# Design review: an antibody Fv against a DUF4145 domain-containing protein

Target, an archaeal DUF4145 domain-containing protein: MISEREKVQIFLMEIQDIDDQINKQEHMRALRGMRALIEGLCKEICRINGFKIPENPKIPNLSGTLISNKIIDGHMKSWFDAFYSIANEAAHNVDSGNIIDPRPEMRNGVFNTTIEIGNLLILQLITKI

Starting Fv (heavy chain H: and light chain L:, each numbered sequentially): VH: QVQLQQSGAEVKKPGSSVKVSCKASGGTSKTYIVSWVRQAPGQGLEWMGGILPVIDFINYAQKFQGRVTITADESTSTAYMELSSLRSEDTAVYYCAQQPLLLGNLDYWGKGTLVTVSS VL: SYVLTQPPSASGTPGQRVAISCSGSNSKIGFRLVHWYQQLPGAAPKLLIYSNNNRPSGVPDRFSGSNSGTSASLAISRLQSEDEADYYCAALLISKFQLVFGGGTKVTVL

Predicted structure:
């Protein structure tokens, strides 16, 4: 059984892995990692607060639970939904050979915002330790 | 407003160790990282490492890995940086600073601790 | 390891615009949150610009920052004598909460 402290450390190490992937220009791997990170953080926030985890626990449904419980606001929910759409389109386009190269400024915005939201969610977990 | 009080200046011999303290007051949050930055005379700023005290999560700059030890005591709101195997090149002002987890900018700085390494 | 490069010095006369560049060793600094610090003689550094282009309260609007994706820049418009200081860029390595500092730029007001 992993302690609450250890879970937060693991999330921070996952962020380190994503940053390494960005530095190596493994952008699709980084996007997939970010999606998994955000889903994991949302699930953990639900667990520690006793919220019901949705039947289909993907970012749009998880963020819906978090906004209903006032963990996030509407701007953050809109970002989660937009990030999920971008990450899924990128994954599908790579798999099918389609063009998947959003502008570098858009990628930078996605990466930076995702990491900052990840840190915000980690802060929520820390307040429960 | 957060204030960071650092321990006083030290004079050390080569091969010894130094331990600098950094005490926070004025509304310290358990989500702030305490970072250590040094500046040799006439030189630039150099990040050494940082600690998130609430979970004891520590990172060191690769240059200092193996020589620096950063710790924190939450009960006294004090962080410590210990640098071992001192050399004359370690003569510097050592700053502590608080780094919020979200943006990583260094909001609040101590006044610095001069460490002089001389034979 | 990641390295940030700044010019060692810059100068201007009062009223001029001075710009300081900051480039990363992998040329993709646009993935980074870039902060700028001002260090007046004999003082600890202070935050001047954070997250590429944001100005903390109390910092005059003649200081501005940008990140083009290949280079970050600090601009000082309407240069004044009190702007004579050392300026450091820093890039956040988010996953390690590590800041990498540039070598610093000494701004001289002629």
């Amino acid at each position: 059984m992993i302690s609450e402290r250890e879970k937060v450390q693991i999330f921070l190490m996952e962020i380190q892995d994503i940053d390494d992937q960005i530095n190596k220009q493994e952008h699709m791997r980084a996007l997939r990692g970010m999606r998994a990170l955000i889903e994991g953080l949302c699930k953990e926030i639900c667990r520690i607060n006793g919220f019901k985890i949705p039947e289909n626990p993907k970012i749009p449904n998880l963020s819906g639970t978090l906004i209903s419980n006032k963990i996030i606001d509407g701007h953050m929910k809109s970002w989660f939904d937009a990030f999920y759409s971008i990450a899924n389109e990128a994954a599908h386009n790579v798999d099918s050979g389609n063009i998947i190269d959003p502008r570098p400024e858009m990628r930078n915005g996605v990466f930076n915002t995702t990491i900052e939201i990840g840190n915000l969610l980690i802060l929520q977990l820390i307040t429960k330790i | 407003q957060v204030q960071l009080q650092q321990s006083g200046a030290e004079v050390k011999k080569p091969g010894s160790s130094v331990k600098v303290s950094c005490k926070a007051s004025g509304g310290t949050s358990k989500t702030y990282i305490v970072s250590w930055v040094r500046q040799a005379p006439g030189q630039g700023l150099e990040w050494m490492g940082g600690i998130l005290p609430v979970i004891d999560f520590i990172n060191y700059a690769q240059k200092f890995q193996g020589r620096v030890t950063i710790t924190a005591d939450e009960s006294t709101s004090t962080a410590y940086m210990e640098l071992s195997s001192l050399r004359s090149e370690d003569t510097a002002v050592y700053y502590c600073a608080q780094q919020p987890l979200l943006l990583g900018n260094l909001d609040y700085w101590g006044k610095g601790t001069l460490v002089t390494v001389s034979s | 390891s990641y390295v940030l490069t700044q010019p060692p010095s810059a100068s201007g006369t009062p009223g001029q615009r001075v710009a300081i560049s900051c480039s990363g060793s992998n040329s993709k600094i646009g993935f980074r949150l870039v902060h700028w610090y001002q260090q007046l003689p004999g003082a600890a550094p202070k935050l001047l610009i954070y997250s590429n282009n944001n100005r903390p309260s109390g910092v005059p609007d003649r200081f501005s920052g940008s990140n083009s994706g290949t280079s970050a820049s600090l601009a000082i418009s309407r240069l004044q004598s009190e702007d004579e200081a050392d300026y450091y860029c820093a890039a956040l390595l988010i996953s390690k909460f590590q800041l990498v500092f540039g070598g610093g730029t000494k701004v001289t007001v002629l």

All structures and binding effects described here were computed by a structure prediction model, not measured in a laboratory.

## 1. H:p.Phe57Thr

The swap H:p.Phe57Thr gave a predicted loss of affinity, and the starting design remained the baseline. In CDR-H2, the ring of H:Phe57 had rested against target Gln9, Leu12 and Met13. With threonine there, the binder could not be placed reliably. A short, polar side chain probably could not cover this largely hydrophobic patch.

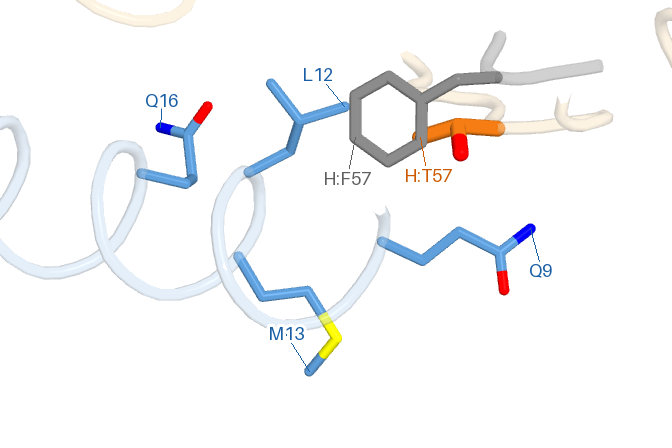
H:p.Phe57Thr, with the old side chain in gray, the new one in orange, and target Gln9, Leu12, Met13 and Gln16 in blue. These views use one predicted model apiece and draw its polar contacts as dashes; some don't hold up in repeat predictions, and the text doesn't count them.

## 2. H:p.Leu102Gly + L:p.Phe31Met + L:p.Leu33Phe + L:p.Ser95Asn

These four swaps left predicted affinity essentially unchanged and were not kept. In CDR-H3, H:Leu102 had lain against target Asn119, Leu120 and Leu123, whereas glycine only grazed Asn119. In CDR-L1, L:Met31 lost the contacts that phenylalanine had made with target Ile22, His27, Asn108 and Phe111. In CDR-L3, L:Asn95 still touched target Gln16 but lacked the hydrogen bonds to Gln16 and Asp19.

Meanwhile, L:Phe33 reached target Glu116 and L:Arg32 met target Asn112. These additions may have compensated, though the contacts did not fully explain why so many losses cost so little.

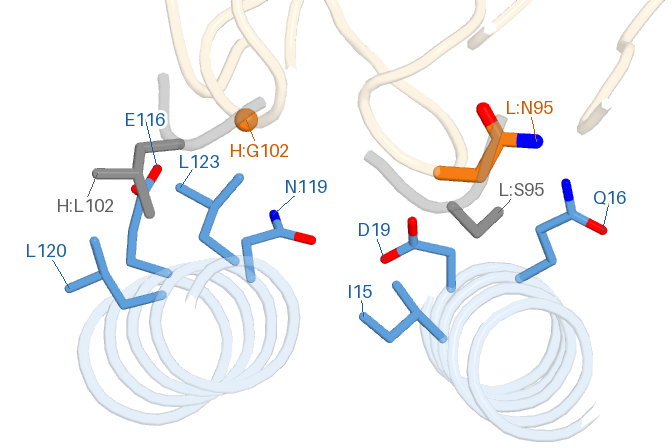
L:p.Ser95Asn and H:p.Leu102Gly with target residues including Gln16, Asp19, Asn119 and Leu123.

## 3. H:p.Ile55Glu + L:p.Asn26Trp

Predicted affinity was far lower with this pair, so the baseline stood. H:Ile55 had nestled against target Arg5 and Val8, with a backbone hydrogen bond to Gln9, while L:Asn26 had only brushed target Asn23. The variant yielded no dependable binding geometry. Burying a carboxylate beside target Val8 may have been costly despite the nearby arginine, but the bulky tryptophan could also have contributed.

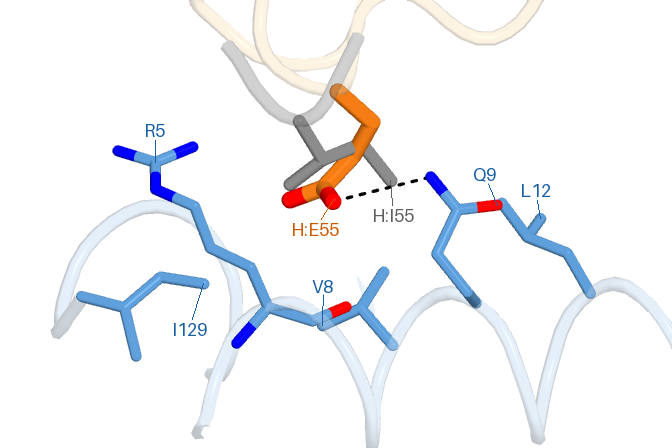
H:p.Ile55Glu with target Arg5, Val8, Gln9, Leu12 and Ile129.

## 4. H:p.Ile55Tyr + H:p.Leu101Tyr + L:p.Phe31Tyr

The three tyrosine swaps were predicted to destabilize the complex severely and were dropped. Each replaced a hydrophobic contact residue: H:Ile55 by target Val8, H:Leu101 on target Leu123, and L:Phe31 against target Ile22 and Phe111. The modelled placement was too uncertain to show new contacts. Extra bulk or unpaired hydroxyls plausibly suited these surfaces poorly, although no individual swap could be blamed.

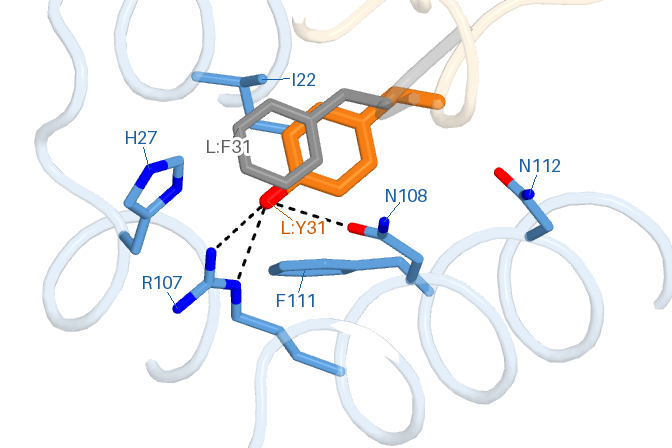
L:p.Phe31Tyr with target residues including Ile22, His27, Asn108 and Phe111.

## 5. L:p.Phe31Leu + L:p.Ile94Leu + L:p.Ser95Ala

This light-chain trio brought a predicted gain and became the baseline. L:Leu31 stayed against target Asn108 and added a backbone hydrogen bond to Asn112, but gave up Ile22, His27 and Phe111. L:Leu94 touched target Asn112, where isoleucine had touched Ile115. L:Ala95 retained target Ile15 while losing the hydrogen bonds to Gln16 and Asp19. The thinner contacts offered no clear explanation for the gain.

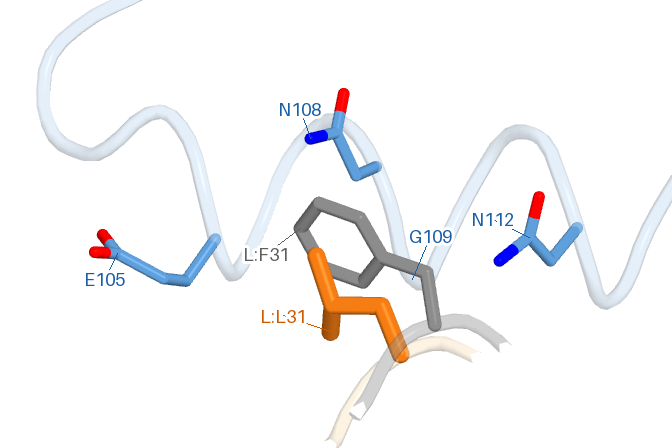
L:p.Phe31Leu, with the old binder overlaid on the new pose, beside target Glu105, Asn108, Gly109 and Asn112.

## 6. H:p.Ile55Leu + L:p.Ile29Leu + L:p.Leu31Phe + L:p.Ala95Ser

With these four swaps, two of them reversions, predicted affinity was higher. All were carried forward, along with L:Leu94.

The binder shifted on the target. The restored L:Phe31 regained target Ile22 and Phe111, and L:Ser95 formed backbone hydrogen bonds to target Gln16 and Asp19. H:Leu55 behaved much as isoleucine had, and L:Leu29 made no lasting contact. Elsewhere, H:Lys30 reached target Ile126 and Thr127 and H:Val54 reached Ile129, while H:Phe57 let go of Gln9, Met13 and Gln16. The benefit may have come from the new seating as a whole.

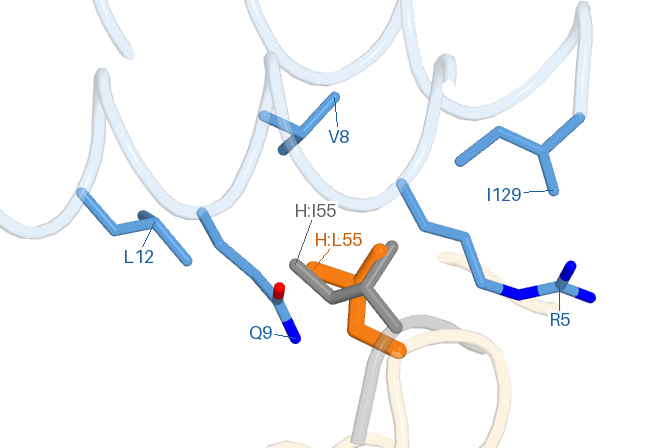
H:p.Ile55Leu with target Arg5, Val8, Gln9, Leu12 and Ile129.

## 7. H:p.Phe57Tyr + H:p.Leu103Val

A large predicted loss followed these two swaps, and neither was kept. H:Tyr57 stayed on target Leu12 and added a hydrogen bond to Gln16. In CDR-H3, however, the shorter H:Val103 lost contact with target Asn119. Backbone hydrogen bonds also disappeared between H:Leu102 and target Asn119 and between L:Ser95 and target Gln16. The β-branched valine may have disturbed its loop, but its effect could not be separated from the tyrosine's.

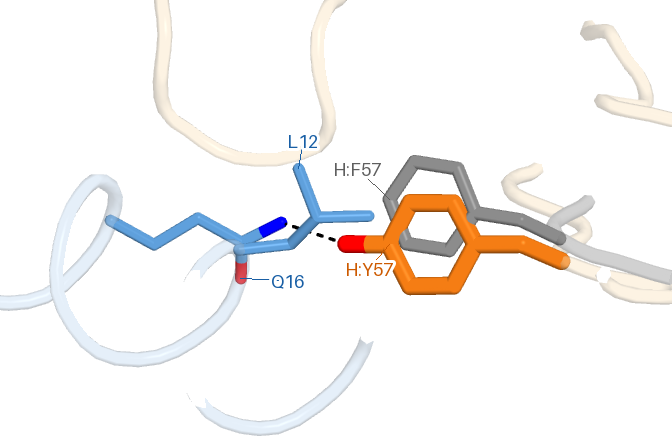
H:p.Phe57Tyr with target Leu12 and Gln16.

## 8. H:p.Leu55Trp + L:p.Gly30Glu

This variant had much lower predicted affinity, leaving the baseline in place. H:Trp55 spread across target Val8, Leu12 and Ile126 but lost the backbone hydrogen bond to Gln9. L:Glu30 formed a salt bridge with target Arg107, while glycine's backbone hydrogen bond to Asn108 vanished.

Although CDR-H3 gained hydrophobic contacts, H:Val54 lost its backbone bond to target Arg5, and H:Lys30 left target Ile126 and Thr127. The larger side chains may have made their contacts at the expense of a close backbone fit.

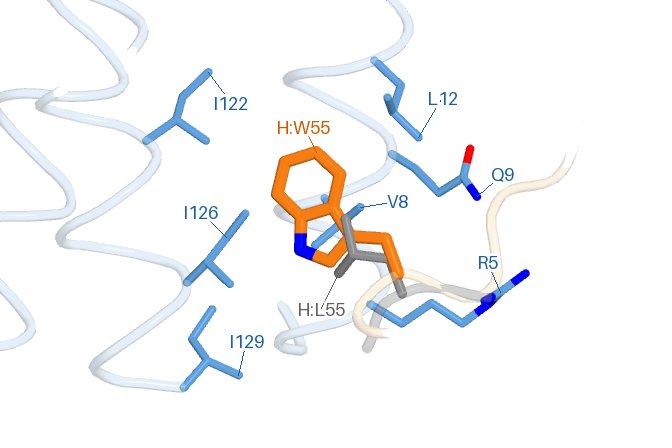
H:p.Leu55Trp with target residues including Arg5, Val8, Gln9, Leu12 and Ile126.

## 9. H:p.Leu55Phe + L:p.Gly30Arg + L:p.Ser95Leu

Together these swaps were predicted to destabilize the complex greatly, and the variant was set aside. Each replaced residue had made backbone hydrogen bonds to the target: H:Leu55 to Gln9, L:Gly30 to Asn108, and L:Ser95 to Gln16 and Asp19. No trustworthy arrangement emerged once they were enlarged. Crowding at these close approaches was a plausible cause.

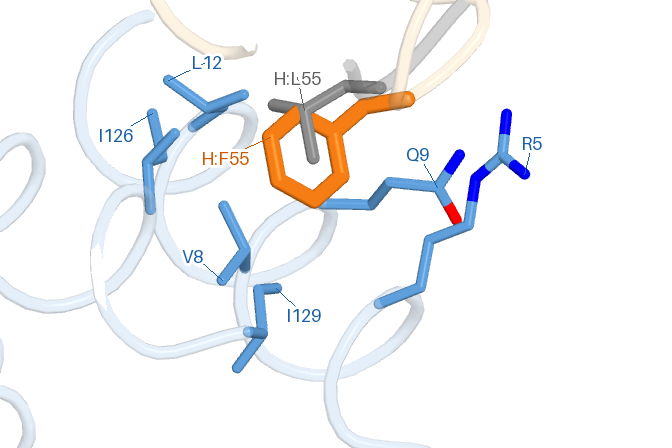
H:p.Leu55Phe with target residues including Arg5, Val8, Gln9 and Leu12.

## 10. H:p.Leu103Phe

On its own, H:p.Leu103Phe lowered predicted affinity, so leucine stayed. Leucine had leaned on target Asn119, but the ring found no stable partner. H:Leu102 again lost its backbone hydrogen bond to target Asn119, and H:Lys30 and H:Val54 parted from target Thr127 and Ile129, respectively. Taken with the valine in variant 7, this suggested that leucine's shape mattered more than hydrophobicity alone.

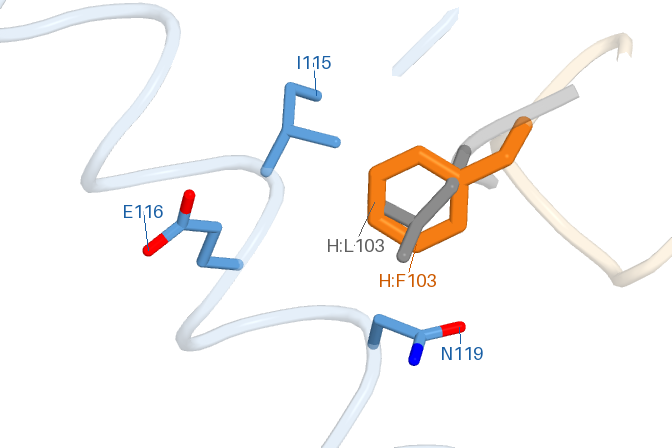
H:p.Leu103Phe with target Ile115, Glu116 and Asn119.

## 11. L:p.Lys28Asn

The swap L:p.Lys28Asn was predicted to stabilize the complex and entered the baseline. At the rim of the interface, lysine had skimmed target Gln25, and asparagine came just as lightly against Asn23. L:Leu94 lost its backbone hydrogen bond to target Asp19 and its contact with Phe111. These changes did not account for the gain, though removing a long, charged side chain may have helped CDR-L1 settle.

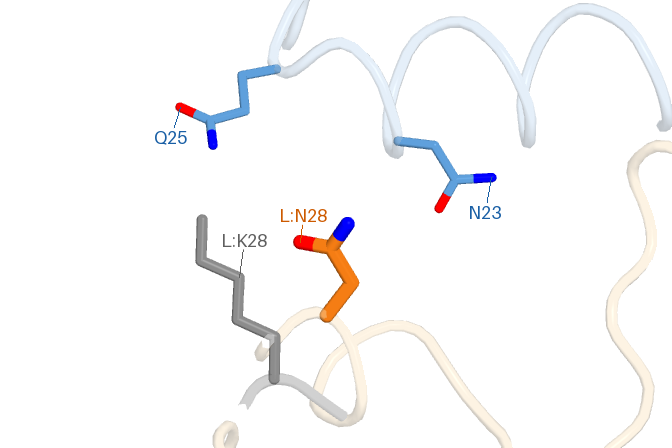
L:p.Lys28Asn with target Asn23 and Gln25.

## 12. H:p.Asp107Asn + L:p.Leu94Pro

This pair produced a large predicted loss and was not retained. L:Leu94 had spanned target Ile15, Asp19 and Ile115, whereas proline held only Ile115. Some contacts appeared elsewhere, but H:Leu102 left target Ile15 and Gly118, and H:Val54 left Ile129. Proline's short reach and constrained backbone may have reshaped CDR-L3. Neither H:Asp107 nor its replacement steadily touched the target, yet an indirect effect on CDR-H3 remained possible.

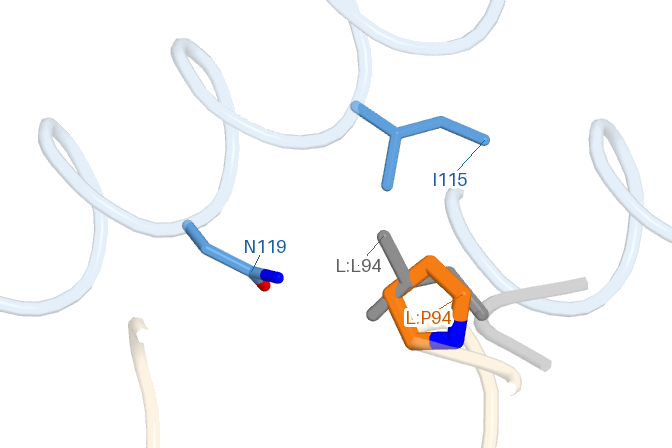
L:p.Leu94Pro, with the old binder overlaid on the new pose, beside target Ile115 and Asn119.

## 13. H:p.Thr31Ala + H:p.Val54Asp + L:p.Ser95Thr + L:p.Phe97His

Predicted affinity fell sharply with these four swaps, and the baseline held. H:Ala31 preserved the contact with target Ile126. H:Asp54 kept the backbone bond to target Arg5 but exchanged Ile129 for Ile126, putting a charge by a nonpolar side chain. L:Thr95 hydrogen-bonded to target Asp19 and Asn23 but no longer to Gln16. L:His97 merely grazed target Gln16, where phenylalanine had covered Leu12 and Gln16. Added polarity at hydrophobic contacts was a likely, though unisolated, cause.

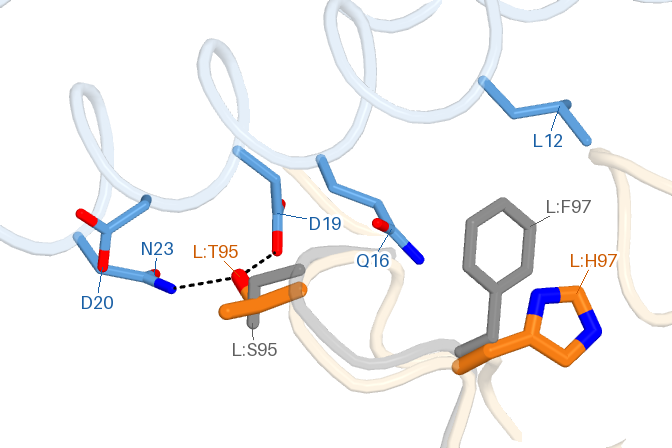
L:p.Ser95Thr and L:p.Phe97His with target Leu12, Gln16, Asp19, Asp20 and Asn23.

## 14. H:p.Ser29Leu + H:p.Pro100Ala

A predicted gain came from these two swaps, and both were kept. Neither position, in CDR-H1 and CDR-H3 respectively, had a persistent target contact before or after. Instead, H:Leu101 gained target Leu123, H:Leu103 gained target Ile115, and L:Gly30 formed a backbone hydrogen bond to target Asn112. Removing proline may have let the neighboring leucines seat better, although H:Leu29 could also have helped indirectly.

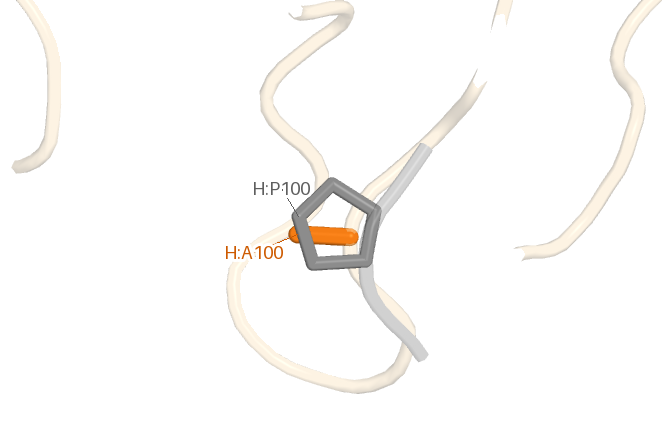
H:p.Pro100Ala, with no target residue near enough to be drawn.

## The resulting design and what the predictions favored

Variant 14 was the best design overall: VH: QVQLQQSGAEVKKPGSSVKVSCKASGGTLKTYIVSWVRQAPGQGLEWMGGILPVLDFINYAQKFQGRVTITADESTSTAYMELSSLRSEDTAVYYCAQQALLLGNLDYWGKGTLVTVSS VL: SYVLTQPPSASGTPGQRVAISCSGSNSNLGFRLVHWYQQLPGAAPKLLIYSNNNRPSGVPDRFSGSNSGTSASLAISRLQSEDEADYYCAALLLSKFQLVFGGGTKVTVL

Its predicted affinity was far higher than that of the start, and its interface was modelled with confidence. It carried H:p.Ser29Leu + H:p.Ile55Leu + H:p.Pro100Ala + L:p.Lys28Asn + L:p.Ile29Leu + L:p.Ile94Leu.

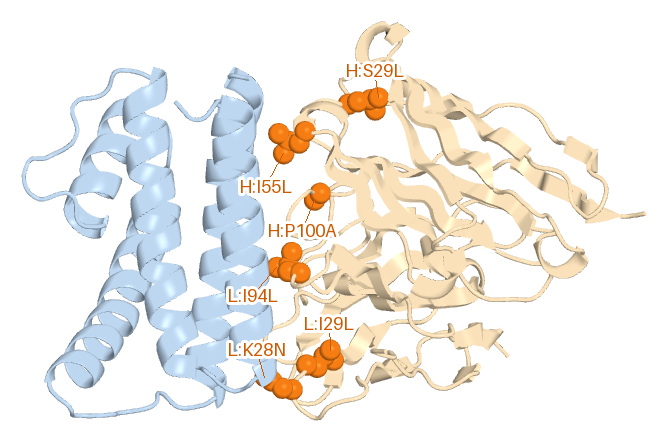
The whole final complex, with the target pale blue, the binder pale orange, and side chains that differ from the start as orange spheres.

The predictions favored medium-sized aliphatic side chains against this mostly helical site. H:Val54 lay on target Ile129 and H:Leu55 on Arg5 and Val8. H:Leu101, H:Leu102, H:Leu103 and L:Leu94 together covered target Leu12, Ile15, Ile115, Asn119 and Leu123. Aromatic rings fitted at H:Phe57, L:Phe97 and L:Phe31, although one improved variant had L:Leu31.

Small residues accompanied the close backbone hydrogen bonds, from L:Gly30 to target Asn112 and from L:Ser95 to target Gln16 and Asp19. L:Arg32 formed a salt bridge with target Asp19, and H:Lys30 bonded to the target's C-terminal backbone, but neither was varied.

Single swaps argued directly against H:Thr57 and H:Phe103. Evidence from combined swaps, and so less certain, disfavored acidic residues in place of H:Val54 or H:Leu55, aromatics in place of H:Leu55, large charged residues in place of L:Gly30, and proline in place of L:Leu94. An added salt bridge or hydrogen bond did not ensure a predicted gain. Overall, the predictions favored preserving the hydrophobic contacts and backbone fit while adjusting the loop residues around them.